Side chain choices for a minibinder against a bacterial MobB domain

The binder covers a surface near the C-terminal end of the target, a bacterial molybdopterin-guanine dinucleotide biosynthesis protein B (MobB) domain-containing protein. There a short strand, a helix and nearby loops present a hydrophobic patch of proline and phenylalanine, bordered by charged residues and exposed backbone.

Target sequence: MKVFGFAGYSGSGKTTLIENVIPVLVKQGLRVSLVKHAHHAFDVDQPGKDSYRHRQAGATEVMLTSASRWVLMHETGGQPEPELPQQLRRMSPCDIVLVEGFKKQPIPKLEIHRKAHGAPFLFQDDPHIVAIATDEVVDTTMPQFALDDYRNIAAFVLASAADFDPESQE

Starting binder sequence: GIRFRSDGRDYVALLMRRPNMKGEDQYFLQVVPASNLNRSVAMMAIDERTYRAIERGEARLEVRGEEVIVSGLQ

Predicted structure:
């Protein structure tokens, strides 16, 4: 499987760009998966639901399953947060995994930057950022894309993604 | 970048070389209109021979729609 990351501050348009790149890759016949690193506590469940109550009672894992989708909710129980390679090994076979977040992981990444957002460029401090999508011209030697250049961003992502062997423990 | 003209329009060929996770060099060609360096015509992986030919000015570049044709390789 291939792995490629997306970096950007909240509100930079990272989710919108990923949402538009996915169908470009899928139309090429690729199986596309995504891993998102949530920086804050999250719950995909709702208080009062049976599954929420089972987790509150101490269940380590609760699976919800249906005809159209399933989810496994795993409580870390104070164990160290799993690293990106561990989570990639849990993925079903796919051609490429897009990674949103995991800023410290040494994977090739594209930065999303908006001038109006006013945040500093991330590529100055992260050597694994290999391209930028932005609404301004940046003084850099790496590839630059307009924020809506989804076809060419997808082509670069696919060509630049790192190989990950899910059967390897390294 | 390397400037070239095709069908009466000016373009810039941007070459990139970077190692993959195994330390092996990867080579890329991005072609943009000279008028808008952010709006790619094409983005493609290329081999080292093609990279070096473009870098040395030995290759001819032509834009056809959303494709870039590289010719004149030795």
């Amino acid at each position: 499987m291939k792995v490629f990351g997306f970096a950007g501050y909240s509100g930079s348009g990272k989710t919108t760009l990923i949402e538009n790149v996915i169908p470009v890759l899928v139309k090429q016949g690729l199986r596309v998966s995504l891993v998102k690193h949530a920086h804050h506590a999250f719950d995909v469940d709702q208080p009062g639901k049976d599954s929420y109550r089972h987790r509150q009672a101490g269940a380590t894992e609760v699976m919800l399953t249906s005809a159209s989708r399933w989810v496994l909710m795993h409580e870390t129980g104070g164990q160290p947060e799993p690293e990106l390679p561990q989570q990639l090994r849990r993925m079903s076979p796919c051609d490429i995994v897009l990674v949103e977040g995991f800023k410290k992981q040494p994977i090739p990444k594209l930065e999303i930057h908006r001038k109006a957002h006013g945040a500093p460029f991330l590529f100055q401090d992260d050597p694994h950022i290999v391209a930028i999508a932005t609404d301004e011209v940046v003084d850099t030697t790496m590839p630059q894309f307009a924020l809506d250049d989804y076809r060419n961003i997808a082509a670069f992502v696919l060509a630049s993604a790192a190989d990950f062997d899910p059967e390897s423990q390294e | 970048g390397i400037r070239f003209r095709s069908d009466g329009r000016d373009y810039v060929a941007l070459l990139m070389r970077r190692p993959n996770m195994k330390g092996e060099d990867q080579y890329f060609l991005q072609v943009v209109p000279a008028s808008n360096l952010n709006r790619s015509v094409a983005m493609m992986a290329i081999d080292e021979r093609t990279y070096r030919a473009i870098e040395r000015g030995e290759a001819r570049l032509e834009v056809r729609g959303e494709e870039v044709i590289v010719s004149g390789l030795q």

Nothing here is measured in a lab, as both the structures and the effect of each mutation come from computer predictions. The binder has 74 residues, so every residue numbered above 100 belongs to the target. Each step mutates the best binder so far, called the template, and is compared with it.

Step 1 changes glutamate 66 to aspartate, and predicted binding is essentially unchanged. From its loop, Glu66 lies against the target's Arg151 and forms a salt bridge. Aspartate keeps the charge with less reach, but the variant cannot be placed reliably enough to tell whether the bridge survives. The template keeps Glu66.

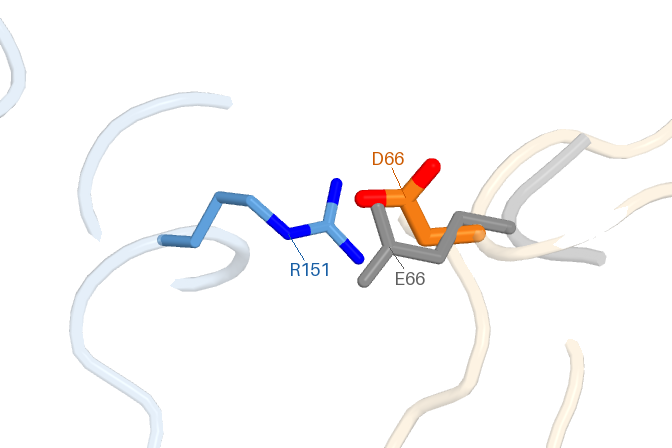
Glutamate 66 to aspartate beside Arg151, with the old side chain in gray, the new one in orange and target residues in blue. Only one of the repeated predictions is pictured each time, with dashes for its possible hydrogen bonds; the discussion ignores those that don't recur across predictions.

Step 2 combines leucine 37 to valine with asparagine 38 to serine, which is expected to hurt. In this binder loop, Leu37 only grazes Gln144, while Asn38 hydrogen bonds to the backbone of Glu136 and pairs its own backbone with Ala146. The smaller replacements may cover that surface less well, though their placement is uncertain.

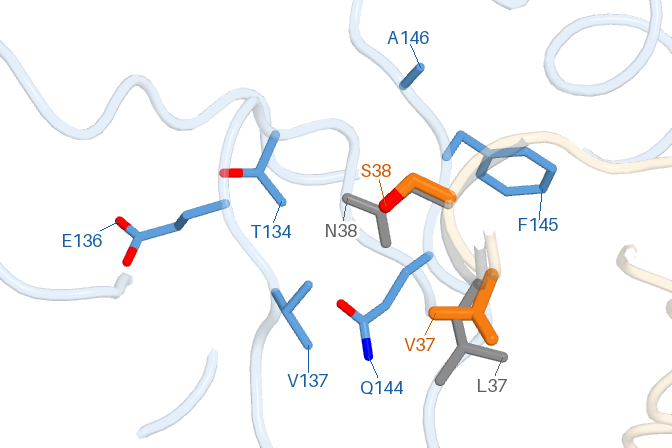
Leucine 37 to valine and asparagine 38 to serine near target Glu136, Gln144 and Ala146.

Step 3, methionine 43 to glycine plus glutamate 66 to glutamine, is predicted to weaken binding. Met43 extends from the binder's fourth strand onto Pro143, Phe145 and Phe156, the hydrophobic patch. Glycine removes that side chain, and glutamine removes the charge facing Arg151. Either loss could matter, and no dependable complex emerges.

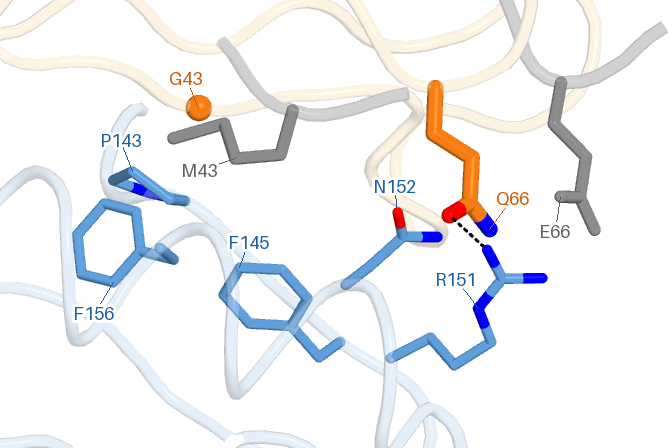
Methionine 43 to glycine and glutamate 66 to glutamine with target Phe145, Arg151 and Phe156.

Step 4 pairs alanine 42 to glutamate with methionine 43 to leucine, and weaker binding is predicted. Ala42 makes only slight contact with Asn152. Branched leucine may fit the patch less well than flexible methionine, or the added charge may be unwelcome, but the modelled arrangement is too uncertain to say.

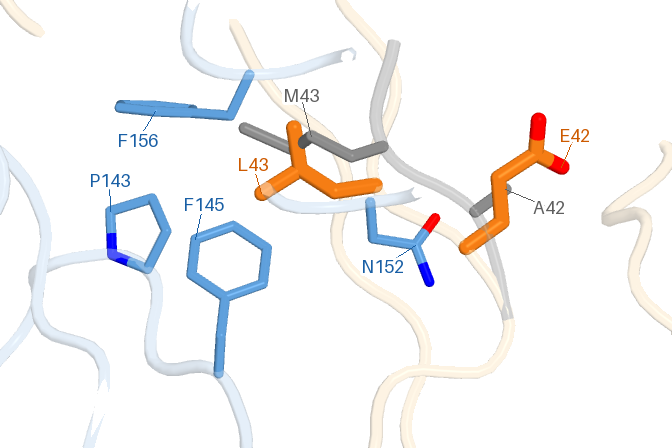
Alanine 42 to glutamate and methionine 43 to leucine near target Phe145, Asn152 and Phe156.

In step 5, phenylalanine 28 to tyrosine and serine 40 to proline together are expected to hurt. Phe28, on the third strand, rests against Ala159 and Ser160, while the loop backbone at Ser40 hydrogen bonds to Asp149 and Asn152. Proline lacks a backbone NH and restricts the loop, and tyrosine adds a polar hydroxyl. Without a trustworthy structure, both remain possible causes.

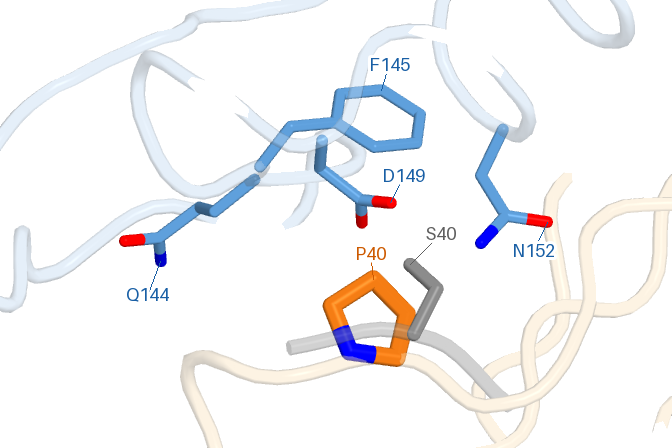
Serine 40 to proline near target Asp149 and Asn152, with the variant overlaid on the earlier design's pose.

Step 6 mutates methionine 16 to tyrosine and is predicted to strengthen binding greatly. Met16, on the second strand, contacts Pro143 and Phe156, whereas tyrosine lies along Thr141, Met142 and Pro143. Its flat ring plausibly gives this target loop a broader, firmer surface to rest on. Elsewhere, Lys22 gains a salt bridge to Asp163 and Arg39 settles against Asp148, while Asn38 loses its backbone bond to Ala146. This variant becomes the template.

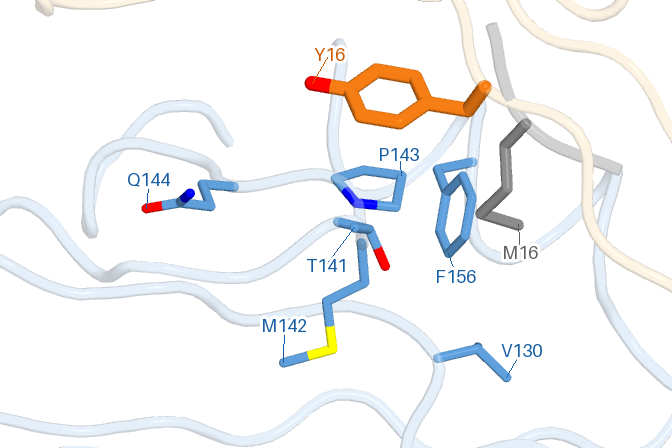
Methionine 16 to tyrosine with target Thr141, Met142, Pro143 and Phe156.

Step 7, serine 40 to phenylalanine, is expected to hurt badly. In the template, serine adds a side chain hydrogen bond to Asp149 to its backbone bonds and sits against Asn152. Phenylalanine cannot make that bond and is probably too bulky here. The binder no longer finds a convincing position.

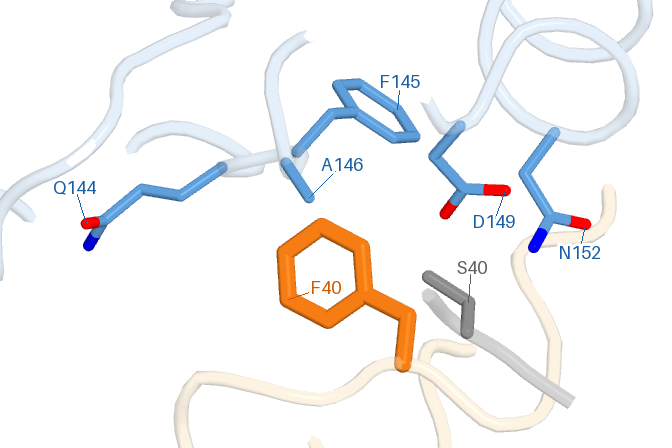
Serine 40 to phenylalanine among target Phe145, Asp149 and Asn152.

Step 8 makes arginine 18 to tryptophan and valine 41 to methionine, and predicted binding is much weaker. Arg18, on the second strand, brushes Val130 and the Thr141 to Pro143 loop. Val41, on the fourth, bonds to Arg151 through its backbone. Added bulk at either site could disturb the fit, but there is no reliable complex to inspect.

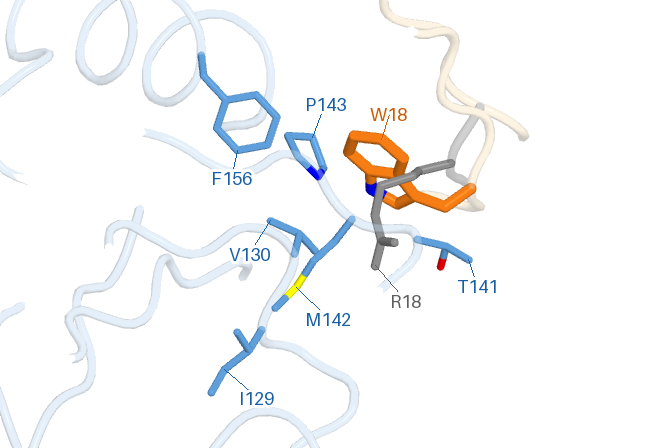
Arginine 18 to tryptophan near target Ile129, Val130 and Pro143.

Step 9 joins lysine 22 to tyrosine with arginine 39 to histidine and is predicted to weaken binding sharply. Both loop positions lose their salt bridges. Tyr22 hardly reaches Asp163, and His39 touches Asp149 but lets go of Asp148. Phe28 also slips off Ala159, although the backbone bond from Asn38 to Ala146 returns. Positive charge seems to suit these aspartates, but the two mutations cannot be weighed separately.

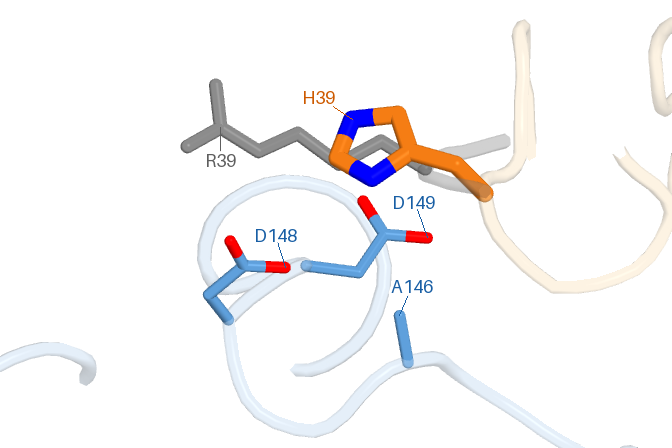
Arginine 39 to histidine beside target Ala146, Asp148 and Asp149.

Step 10 takes tyrosine 16 to arginine, which is expected to hurt considerably. A flexible, charged chain is probably a poor substitute for the ring lying along Thr141, Met142 and Pro143, and the prediction leaves the binder's placement unresolved.

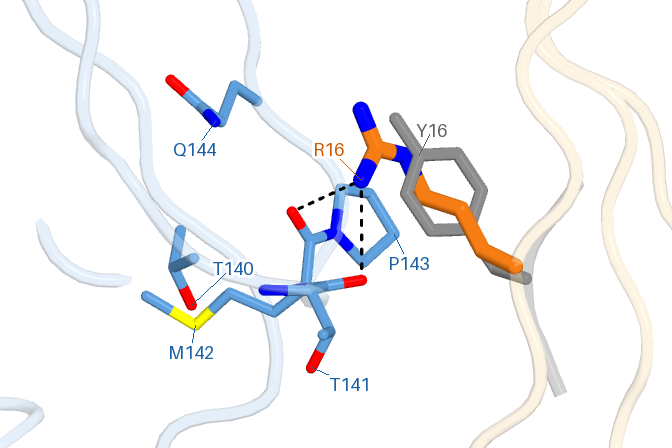
Tyrosine 16 to arginine by target Thr141, Met142 and Pro143.

Step 11, tyrosine 16 to tryptophan, is predicted to weaken binding. Tryptophan covers the same loop residues, while Arg39 loses its packing against Asp149 and Asn38 regains its bond to Ala146. These contacts do not clearly explain the drop, though the larger ring may fit less closely.

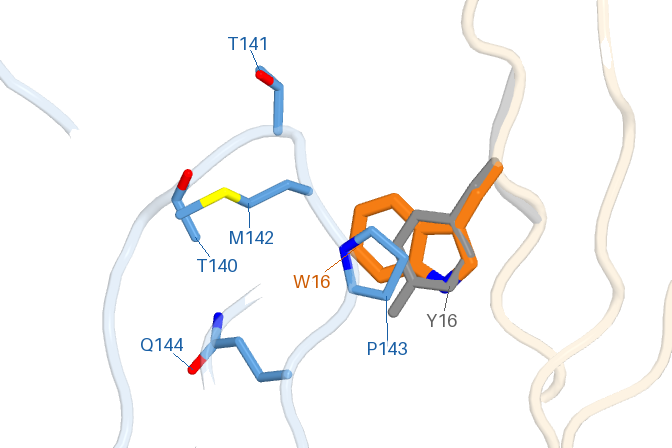
Tyrosine 16 to tryptophan alongside target Thr141, Met142 and Pro143.

For step 12, methionine 21 to glutamine with alanine 42 to tyrosine, the prediction is far weaker binding. Met21 reaches from a loop to Pro108 and Ala162. Glutamine keeps Ala162 and hydrogen bonds to the backbone of Asp163, but leaves Pro108. Tyr42, like alanine, only skims Asn152. The Lys22 salt bridge and Arg39's packing also disappear, so the new hydrogen bond may be too little compensation.

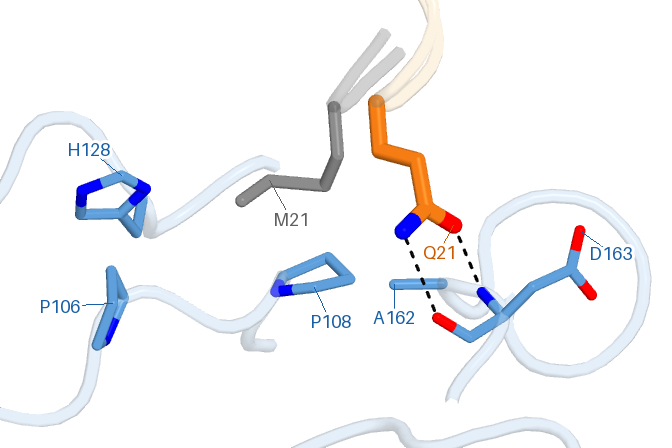
Methionine 21 to glutamine with target Pro108, Ala162 and Asp163.

Step 13 introduces serine 40 to asparagine and valine 41 to leucine, and is expected to hurt severely. The original pair holds Asp149, Arg151 and Asn152 largely through backbone hydrogen bonds. Even modestly larger side chains might displace that backbone, although the variant yields no credible structure to confirm it.

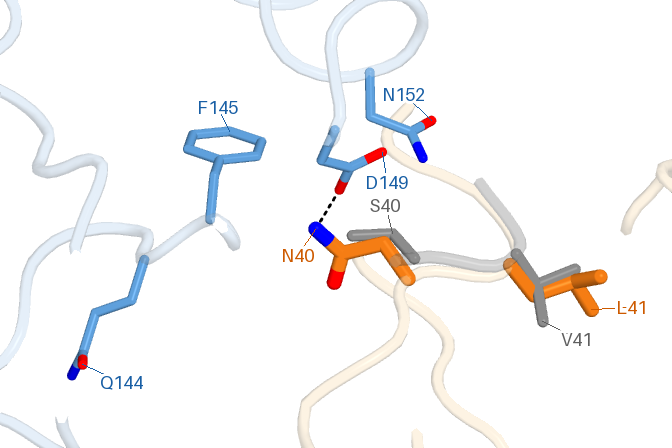
Serine 40 to asparagine and valine 41 to leucine near target Phe145, Asp149 and Asn152.

Step 14, arginine 18 to tyrosine plus valine 41 to serine, is predicted to weaken binding greatly. The binder docks differently, with Tyr18 on Phe145, Asn152 and Phe156, which Met43 covers in the template. Ser41 loses the bond to Arg151 and has no consistent partner. The new aromatic contacts apparently do not make up for leaving the original arrangement.

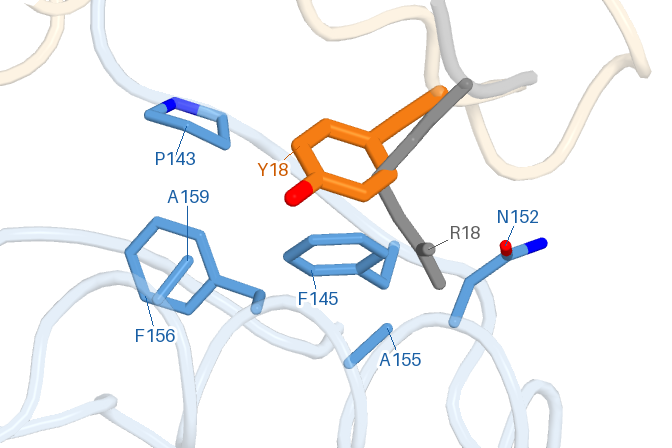
Arginine 18 to tyrosine near target Phe145, Asn152 and Phe156, with the old binder overlaid on the new pose.

Step 15 changes methionine 43 to phenylalanine and is expected to hurt. The ring touches the same Pro143, Phe145, Asn152 and Phe156, and the backbone bond to Asn152 remains. However, Phe28 loses Ala159, and Arg39 no longer lies against Asp148 and Asp149. A rigid ring in the middle of the interface may shift the contacts around it.

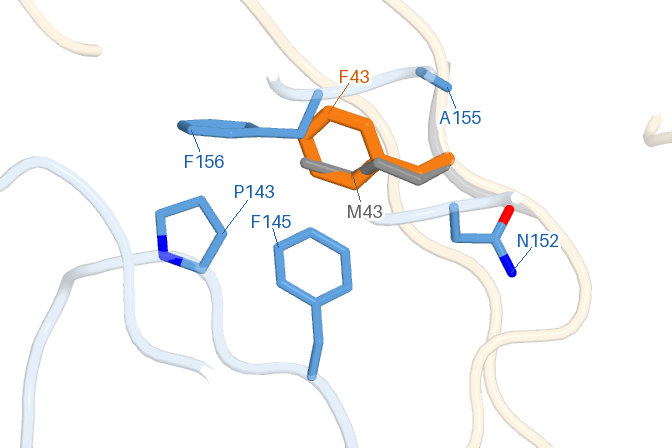
Methionine 43 to phenylalanine among target Pro143, Phe145 and Phe156.

Step 16 combines glutamine 26 to leucine with asparagine 38 to leucine, and is predicted to strengthen binding. Whereas Asn38 in the template scarcely meets Ala146, Leu38 nestles against Asp135 to Val137 and Gln144 to Ala146, and restores the backbone bond to Ala146. On the third strand, position 26 trades a hydrogen bond to the Ala159 backbone for a light touch, and Arg39 loses packing but keeps its salt bridge. Burial of Leu38 is the likelier explanation, though neither mutation is tested alone. Both enter the template.

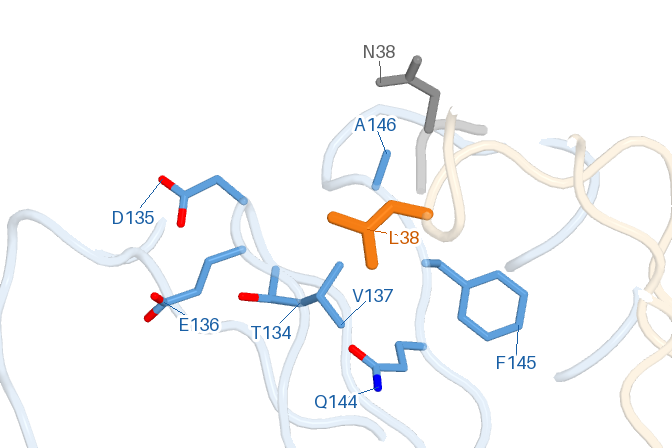
Asparagine 38 to leucine near target Val137, Phe145 and Ala146, with the old binder overlaid on the new pose.

Step 17, lysine 22 to leucine with serine 40 to tyrosine, is expected to hurt a great deal. Leucine cannot form the salt bridge to Asp163, and tyrosine puts a large ring where serine fits against Asp149 and Asn152. The complex is poorly defined, but the outcome is consistent with the crowding suspected for phenylalanine at this position.

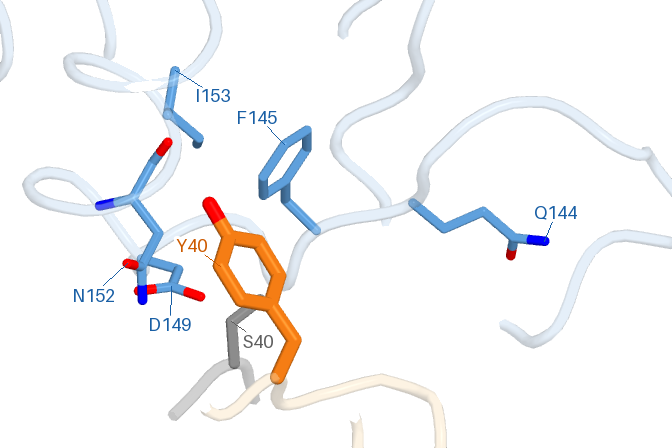
Serine 40 to tyrosine near target Asp149, Asn152 and Ile153.

The best design overall comes from step 16 and carries methionine 16 to tyrosine, glutamine 26 to leucine and asparagine 38 to leucine. Its interface is modelled with confidence, and its predicted binding is far stronger than that of the starting binder.

Final binder sequence: GIRFRSDGRDYVALLYRRPNMKGEDLYFLQVVPASNLLRSVAMMAIDERTYRAIERGEARLEVRGEEVIVSGLQ

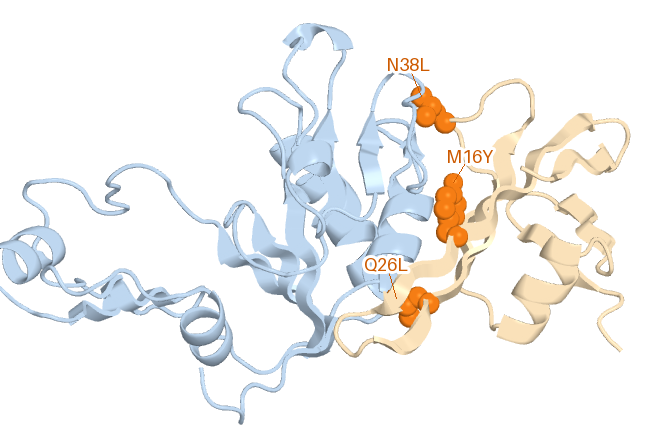
The final complex, with the target in pale blue, the binder in pale orange and side chains that differ from the start as orange spheres.

Against this target, the predictions favor hydrophobic side chains of the appropriate shape. Tyrosine at binder position 16, along the Thr141 to Pro143 loop, is preferred to methionine, tryptophan and arginine. Methionine at 43 suits the Phe145 and Phe156 patch better than phenylalanine does. Leucine at 38, favored together with leucine at 26, covers the surface between Val137 and Ala146, while Met21 and Phe28 supply nonpolar contact near the end of the target helix.

Around that core, the predictions favor a small serine at 40 facing Asp149 and Asn152, valine beside it, and positive residues at 22 and 39 for Asp163 and Asp148, although much of this evidence comes from paired mutations. Either acidic residue serves at 66. They argue against bulk or proline at 40, stripping those positive charges, and assuming that a bigger ring or an extra hydrogen bond will help when neighboring contacts are lost.